# Tuning an antibody against an SCP2 domain protein

The target, an SCP2 sterol-binding domain-containing protein from Hydrogenobacter thermophilus: MKASTDDFLRELKLIAHHMEEAYRSKLESITSPLLLVIRLPDGTDARFVISKRGIKLYQEEQDIPQKIFITYRDFMRVLEKPSRALRYIFEGKIKVVGDYRILMKIFENTL

The starting antibody Fv: VH: EVQLVESGGGLVQPGGSLRLSCAASGFTFGDYNMDWVRQAPGKGLEWVADVYGEGPKEIYNQRFKGRFTLSVDRSKNTLYLQMNSLRAEDTAVYYCARPLGEDTEKVYWGQGTLVTVSS VL: DIQMTQSPSSLSASVGDRVTITCKASQDVGDILAWYQQKPGKAPKLLIYSADDLETGVPSRFSGSGSGTDFTLTISSLQPEDFATYYCQQRLVVPYTFGQGTKVEIK

Computed backbone of the complex, before any changes:
């Protein structure tokens, strides 16, 4: 299980890199950072800051008012079928705090 | 059969504390969000807080900042709401609820437990 | 916080009447809106989710419509068991706010 944590983080970092490339121009239009918190299968959290500088692993305590909370499993299922996002938001599987419109701008073409 | 049973309500003096329980049967918390919602006598519904059993952190209505704390005992399949520094305006029926899940189309509510905060 | 405002606050109606209740959100909530029914002394019961989808077991006389900021719950032919208070709730962003409620009473 401990090796699984590093494997999950490695996969998420790869996804983040691909998303940076795919959405570069939309990321550049972001005016405020968004914190994406992904709960891994072992109960630890992977935290990514989404901003005009990209999608980077969050290393420091930082007060980012716009937040999205999701599990690793649910995140991967949304990547597979983006229409799941709206239902998961309704169900509380995706928790949105603050200004959700940043997320919608980034991913509007994939929905 | 899915059931949610709240308990732990009662009469408490202002400034006191109370821990409410929501015992779940017929499902495990892992795939479901669980909400606490309250209703003061003769008033409307107010969302208090929630937790996703396997998922992200507990989220609170900021109106209750620092006074209410959620916790989950997965071995007992029970959700707790610890309420501290209680005030008269916290007098309400407290419900726990399971919102819609991916593999179910039904929302479940408990029958509620009454908290009365009075001198 | 997103404020949810219901109209009317109360209404009187007869069995068989068509009843319409509205809910306005202070911000665009897409279609992430639910309608609940509550009878005295009972827990709320979900009627409609995602603005227009009926919960399992809810009679077809209930319907929901709208998106964005303006939503409507309609009961096409009011039945004796429909006298209750109705609430809307947005679930797009925390906190998940409810409307103030609409009480439907017998005329």
């Amino acid at each position: 299980m401990k090796a699984s944590t590093d494997d999950f983080l490695r996969e998420l970092k790869l996804i983040a890199h691909h998303m940076e490339e795919a959405y570069r121009s939309k990321l550049e239009s972001i005016t405020s950072p968004l914190l994406l918190v992904i709960r891994l299968p072992d109960g630890t959290d992977a935290r990514f800051v989404i901003s005009k500088r990209g999608i980077k692993l969050y290393q420091e305590e930082q007060d980012i008012p716009q937040k999205i909370f999701i599990t690793y499993r649910d995140f991967m299922r949304v990547l597979e079928k983006p229409s799941r996002a709206l239902r998961y938001i309704f169900e509380g599987k995706i928790k949105v705090v603050g200004d959700y419109r940043i997320l919608m701008k980034i991913f509007e073409n994939t929905l | 059969e899915v059931q949610l049973v709240e308990s732990g309500g009662g009469l408490v003096q202002p400034g006191g504390s109370l821990r409410l329980s929501c015992a779940a049967s017929g499902f495990t918390f892992g795939d479901y969000n669980m909400d606490w919602v309250r209703q003061a006598p003769g008033k409307g519904l107010e969302w208090v807080a929630d937790v996703y059993g396997e998922g992200p952190k507990e989220i609170y209505n900021q109106r209750f900042k620092g006074r209410f704390t959620l916790s989950v005992d997965r071995s007992k399949n029970t959700l707790y709401l610890q309420m501290n520094s209680l005030r008269a305006e916290d007098t309400a029926v407290y419900y726990c609820a399971r919102p819609l899940g991916e593999d179910t189309e039904k929302v479940y509510w408990g029958q509620g437990t009454l908290v009365t905060v009075s001198s | 916080d997103i404020q949810m405002t219901q109209s009317p606050s109360s209404l009187s109606a007869s069995v068989g009447d068509r009843v319409t209740i509205t809910c306005k959100a202070s911000q665009d909530v897409g279609d992430i809106l639910a309608w609940y029914q509550q009878k005295p002394g009972k827990a709320p019961k979900l009627l409609i989710y995602s603005a227009d989808d009926l919960e399992t077991g809810v009679p077809s006389r209930f319907s929901g419509s709208g998106s964005g900021t303006d939503f409507t719950l309609t009961i096409s032919s009011l039945q004796p068991e429909d006298f209750a208070t109705y609430y809307c709730q947005q679930r797009l962003v925390v906190p998940y706010t409810f409307g103030q409620g609409t009480k439907v009473e017998i005329k």

The site combines a target helix bearing Phe90, strands bearing Arg39, Phe69 and Lys95, and a helical patch around Tyr100 and Met104. Initially, both antibody chains surround target Phe90, while heavy-chain Asn33, Asp50 and Ile59 converge on target Lys95.

Nothing here is measured: all structures and effects on binding come from a model. Numbering is sequential along each chain. Each variant is built on, and compared with, the best design so far, the incumbent.

## Heavy-chain Asp50→Glu, light-chain Tyr96→Phe

Problem: If we introduce these replacements, does binding go down?

Solution: Yes, predicted binding drops sharply, and the variant has no reliable pose. Heavy-chain Asp50 forms a salt bridge with target Lys95, which longer glutamate may misalign. Light-chain Tyr96, grazing the same lysine, also loses its hydroxyl, so either replacement could be responsible.

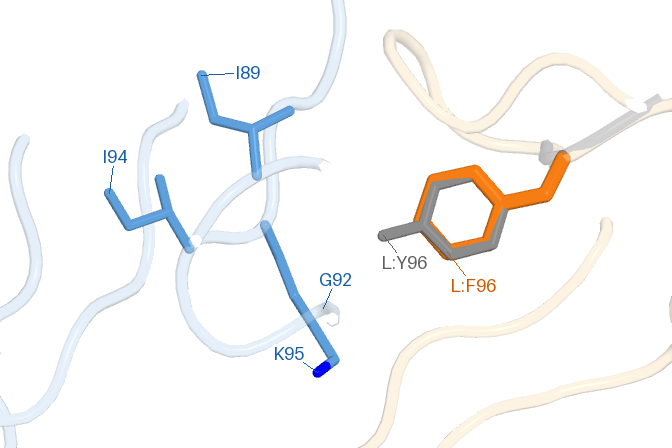
Light-chain Tyr96→Phe is overlaid on the incumbent's pose, old side chain gray and new orange, with target Ile89, Gly92, Ile94 and Lys95 blue. The close-ups each come from a single predicted structure, whose polar contacts are dashed; the text counts only contacts that most of the models share.

## Heavy-chain Asp31→Gln, light-chain Ser50→Asp

Problem: Is binding gained or reduced?

Solution: Greatly reduced, the model predicts. Heavy-chain Asp31 only brushes target Arg73 and Lys93, as light-chain Ser50 does target Phe90. A charge beside that ring may be costly, but the variant cannot be placed reliably enough to tell.

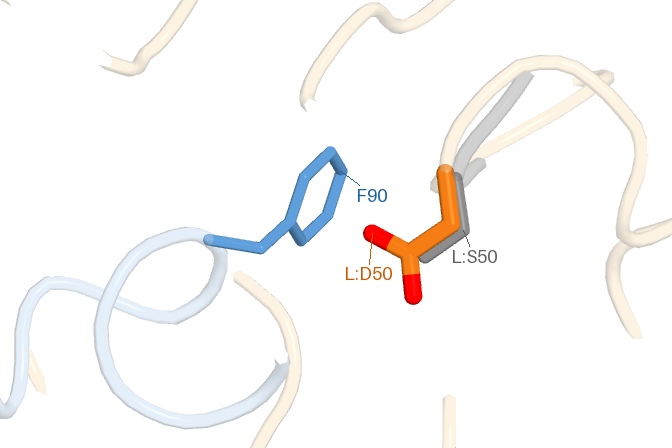
Light-chain Ser50→Asp is overlaid on the incumbent's pose beside target Phe90.

## Heavy-chain Leu100→Lys, light-chain Arg91→Leu

Problem: Does this pair leave binding unchanged?

Solution: Yes, predicted binding is about the same, and the incumbent stays. Both positions still rest against target Phe90, lysine presumably through its hydrocarbon stem. Light-chain Arg91's hydrogen bond to that residue's backbone disappears, as do heavy-chain Glu102's contacts with target Arg77 and Tyr88, at little apparent net cost.

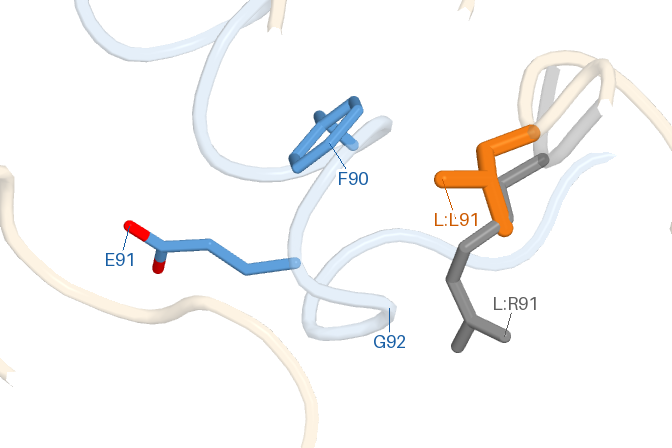
Light-chain Arg91→Leu appears with target Phe90, Glu91 and Gly92.

## Heavy-chain Asp50→Ser and Glu54→Tyr

Problem: Should we worry that this might wreck binding?

Solution: Yes, binding is predicted to worsen greatly, with no dependable pose. Serine cannot reproduce heavy-chain Asp50's salt bridge to target Lys95. That is a plausible cause, though bulky tyrosine may also interfere where heavy-chain Glu54 skims target Thr71.

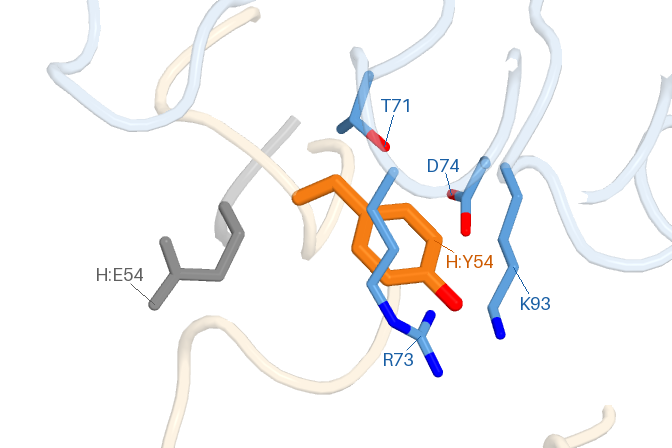
Heavy-chain Glu54→Tyr is overlaid on the incumbent's pose near target Thr71, Arg73, Asp74 and Lys93.

## Heavy-chain Asn33→Gln, light-chain Arg91→Phe

Problem: If we make these replacements, does binding fall?

Solution: Yes, modelled binding falls steeply, and no clear pose emerges. Heavy-chain Asn33 lies against target Gly92 and hydrogen-bonds to target Lys95, while light-chain Arg91 holds target Phe90. A longer amide or a rigid ring may fit these spaces poorly.

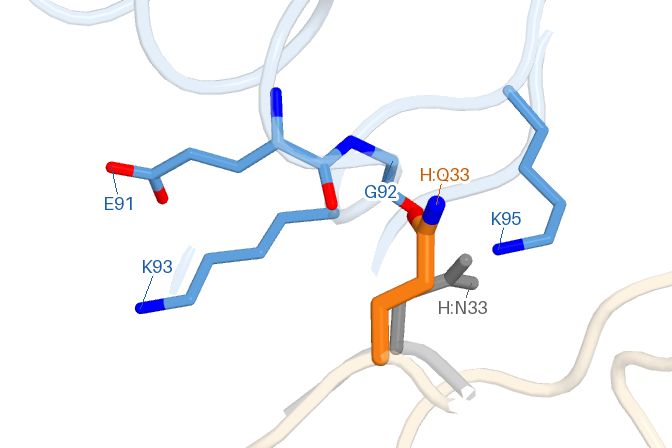
Heavy-chain Asn33→Gln is overlaid on the incumbent's pose near target Gly92 and Lys95.

## Heavy-chain Asp50→Glu, light-chain Val93→Ile

Problem: Do we gain binding or lose it?

Solution: The prediction is a large loss, without a trustworthy pose. Light-chain Val93 nestles against target Val96 and Val97, where isoleucine adds bulk. Still, this is another setback involving heavy-chain Asp50, suggesting that its bridge to target Lys95 needs aspartate's length as well as its charge.

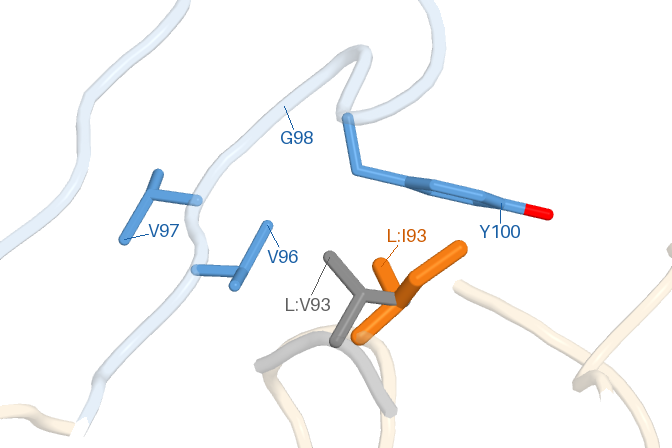
Light-chain Val93→Ile is overlaid on the incumbent's pose near target Val96, Val97 and Tyr100.

## Heavy-chain Gly53→Pro and Lys57→Ile

Problem: Does binding stay the same?

Solution: No, predicted binding rises greatly, and this variant becomes the incumbent. Heavy-chain Lys57 sits near target Arg47, another positive charge. Isoleucine removes that pairing and packs against target Arg39, Phe69, Ile70, Thr71 and Lys95, probably suiting their nonpolar portions.

Heavy-chain position 53 has no lasting target contact before or after, but proline may stiffen the loop, so the credit cannot be divided. Nearby, heavy-chain Glu54 gains contact with target Arg73, and heavy-chain Pro56 a backbone hydrogen bond to target Arg39.

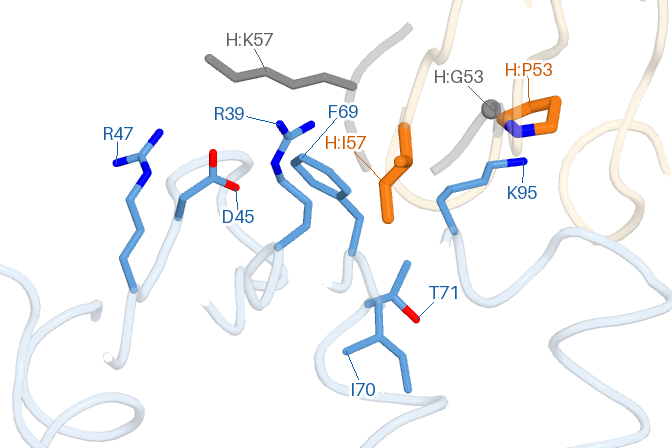
Heavy-chain Lys57→Ile and Gly53→Pro appear with target Arg39, Arg47, Phe69, Ile70, Thr71 and Lys95.

## Heavy-chain Ile59→Glu and Glu102→Ala

Problem: Is there reason to fear for binding?

Solution: Yes, it is expected to be far weaker. Heavy-chain position 59 keeps target Lys95 but loses target Phe69, a ring probably better matched by isoleucine. Heavy-chain position 102 trades a salt bridge with target Arg77 for a backbone hydrogen bond to target Glu91. Either loss could matter.

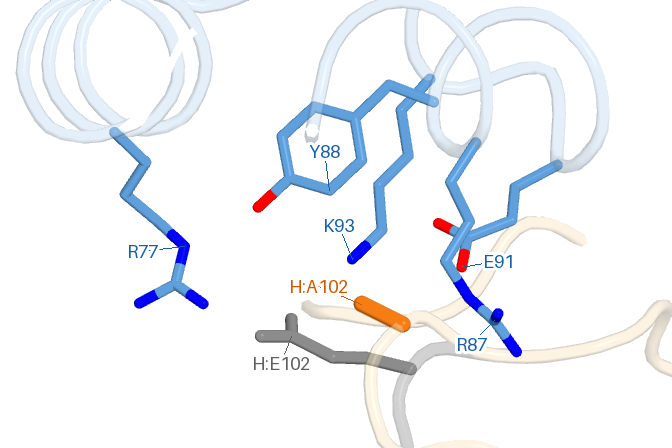
Heavy-chain Glu102→Ala appears with target Arg77, Tyr88, Glu91 and Lys93.

## Heavy-chain Pro56→Asn, light-chain Gly30→Leu

Problem: With these in place, does binding go down?

Solution: No, predicted binding goes up, giving a new incumbent. Light-chain Leu30 reaches target Met104, where glycine makes no stable contact, and this hydrophobic pairing plausibly helps. The heavy chain may contribute too: its Asn56 keeps the backbone hydrogen bond to target Arg39 and its Gly55 regains one, although its Ile57 loses target Phe69.

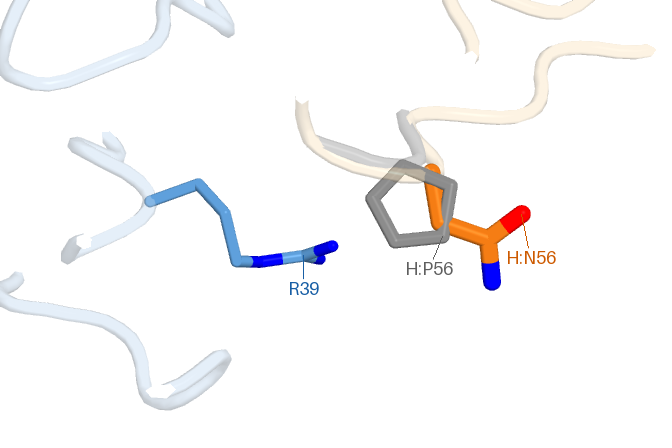
Heavy-chain Pro56→Asn appears with target Arg39.

## Light-chain Ile32→Ala and Val93→Ile

Problem: Is binding gained or reduced here?

Solution: Reduced, by prediction. Light-chain Ala32 still touches target Phe90, but light-chain Ala34 no longer does. Light-chain Ile93 keeps target Val96 and Tyr100 while losing Val97. Both replacements remain nonpolar, so shape is the likely issue.

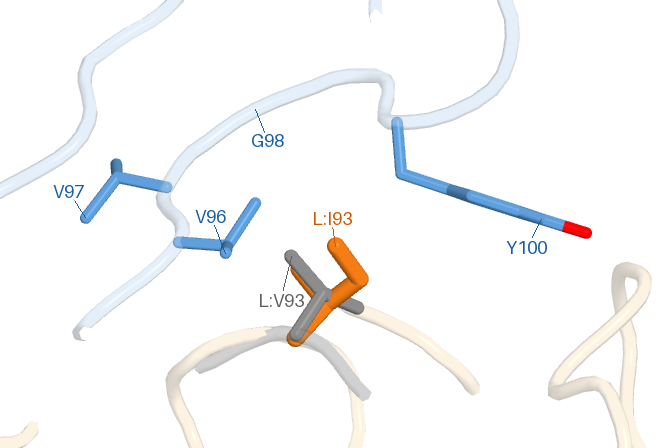
Light-chain Val93→Ile appears with target Val96, Val97 and Tyr100.

## Heavy-chain Gly55→Lys, light-chain Tyr49→Trp

Problem: Do these replacements leave binding unchanged?

Solution: No, computed binding drops sharply, leaving the pose uncertain. Heavy-chain Gly55's backbone hydrogen-bonds to target Arg39, and lysine might strain the loop or repel that arginine. Light-chain Tyr49 flanks target Phe90, which tryptophan might crowd.

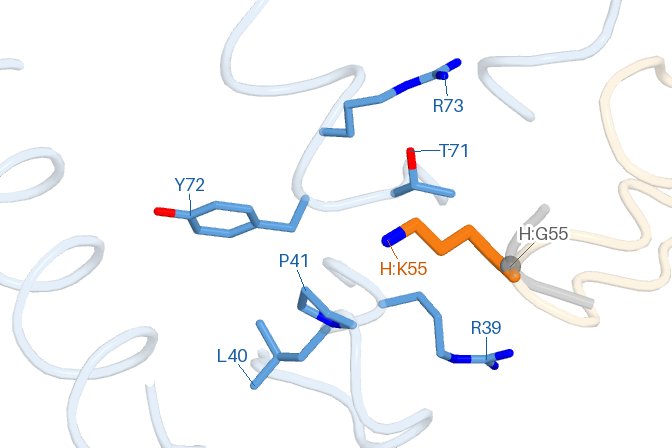
Heavy-chain Gly55→Lys is overlaid on the incumbent's pose near target Arg39, Thr71 and Arg73.

## Heavy-chain Pro99→Lys, light-chain Tyr96→Val

Problem: Should we worry about this pair?

Solution: Yes, binding is predicted to worsen. Heavy-chain position 99 grazes target Glu91 either way. Valine gives up light-chain Tyr96's faint contacts with target Gly92, Ile94 and Lys95, perhaps leaving a gap. The decline comes despite heavy-chain Glu54 forming a salt bridge with target Arg73 and light-chain Leu92 reaching target Ile89.

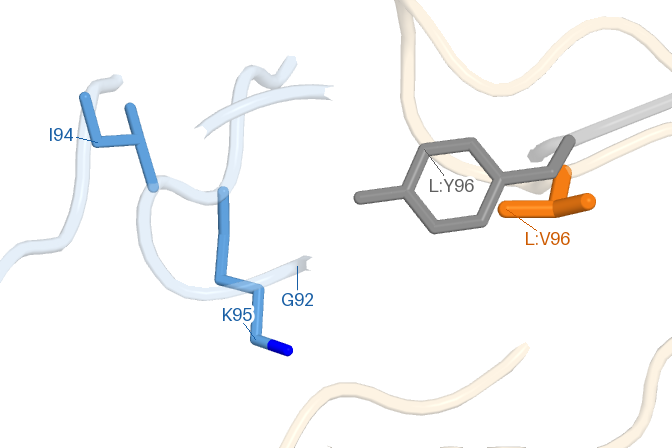
Light-chain Tyr96→Val appears with target Gly92, Ile94 and Lys95.

## Heavy-chain Pro99→Met, light-chain Ile32→Val

Problem: If we introduce these, does binding drop?

Solution: No, modelled binding improves, and this variant becomes the incumbent. Light-chain Val32 preserves packing against target Phe90, which heavy-chain Met99 now brushes along with target Glu91. Light-chain Leu92 gains target Ile89, while heavy-chain Glu102 loses a backbone hydrogen bond to target Glu91. These small shifts do not clearly explain the gain.

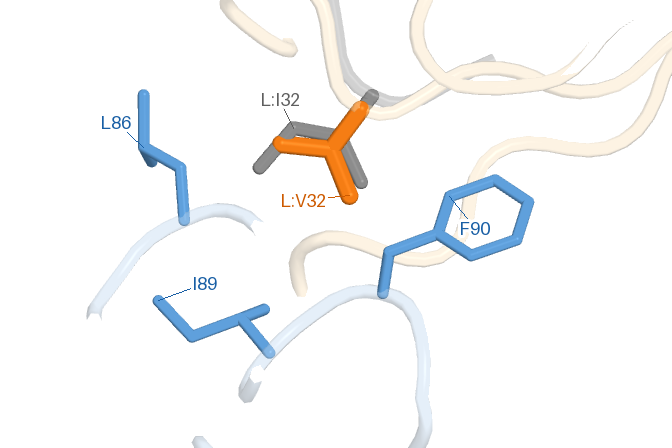
Light-chain Ile32→Val appears with target Leu86, Ile89 and Phe90.

## Light-chain Ser50→Lys and Leu92→Arg

Problem: Is binding strengthened or weakened?

Solution: Weakened, the model predicts. Light-chain Lys50 lies against target Arg87 and Phe90, exceeding serine's glancing contact. However, light-chain position 92 abandons target Ile89 and Tyr100 for Met104, and light-chain Ile2 and Val93 lose target Tyr100 and Val97, respectively. Charge may disrupt this hydrophobic patch.

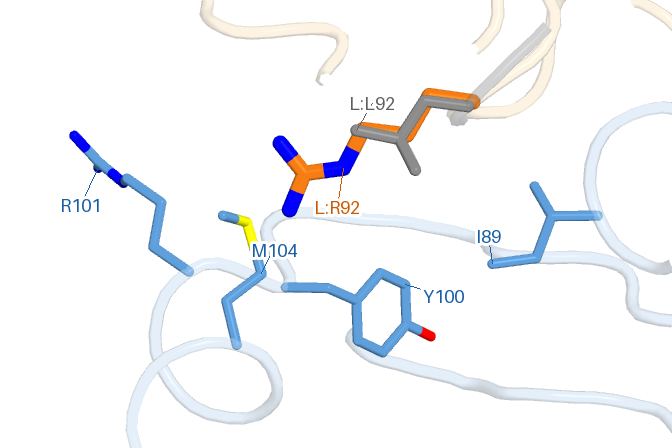
Light-chain Leu92→Arg appears with target Ile89, Tyr100, Arg101 and Met104.

## Heavy-chain Tyr52→Trp and Glu102→Ser

Problem: Does binding hold steady?

Solution: No, predicted binding goes down. Lacking tyrosine's hydroxyl, heavy-chain Trp52 keeps target Lys93 but loses packing with target Thr71 and hydrogen bonds to target Arg73 and Asp74. Heavy-chain Ser102 hydrogen-bonds to target Lys93, replacing salt bridges to target Arg77 and Arg84 and a hydrogen bond to target Tyr88. Either set of losses could be responsible.

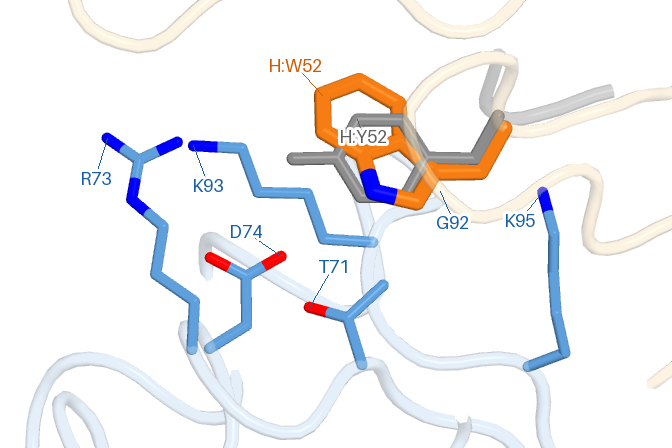
Heavy-chain Tyr52→Trp appears with target Thr71, Arg73, Asp74 and Lys93.

## The final design

The best design carries heavy-chain Gly53→Pro, Pro56→Asn, Lys57→Ile and Pro99→Met, with light-chain Gly30→Leu and Ile32→Val. It is predicted to bind far better than the start, through a confidently modelled interface.

Its sequence: VH: EVQLVESGGGLVQPGGSLRLSCAASGFTFGDYNMDWVRQAPGKGLEWVADVYPEGNIEIYNQRFKGRFTLSVDRSKNTLYLQMNSLRAEDTAVYYCARMLGEDTEKVYWGQGTLVTVSS VL: DIQMTQSPSSLSASVGDRVTITCKASQDVLDVLAWYQQKPGKAPKLLIYSADDLETGVPSRFSGSGSGTDFTLTISSLQPEDFATYYCQQRLVVPYTFGQGTKVEIK

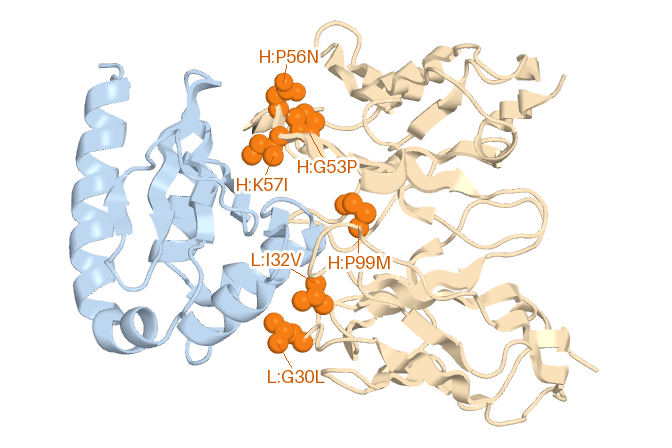
The final complex shows the target pale blue, the binder pale orange and the replaced side chains as orange spheres.

## What this target wants

Because replacements come in pairs, preferences at single positions are inferences.

On the heavy chain, the predictions favor short polar Asn33 and acidic Asp50 at target Lys95, with hydrophobic Ile57 and Ile59 over the target's strands. They also favor keeping Tyr52's hydroxyl, Gly55's backbone contact with target Arg39, and probably acidic Glu102 near the target's arginines.

On the light chain, they favor nonpolar packing: Val32 and Tyr49 at target Phe90, Leu30 at target Met104, Leu92 at target Ile89 and Tyr100, and Val93 at target Val96 and Val97.

They argue against charge at heavy-chain 57 or 59 and light-chain 50 or 92, against enlarging heavy-chain 33, 50 or 55 or light-chain 93, and against shrinking light-chain Tyr96.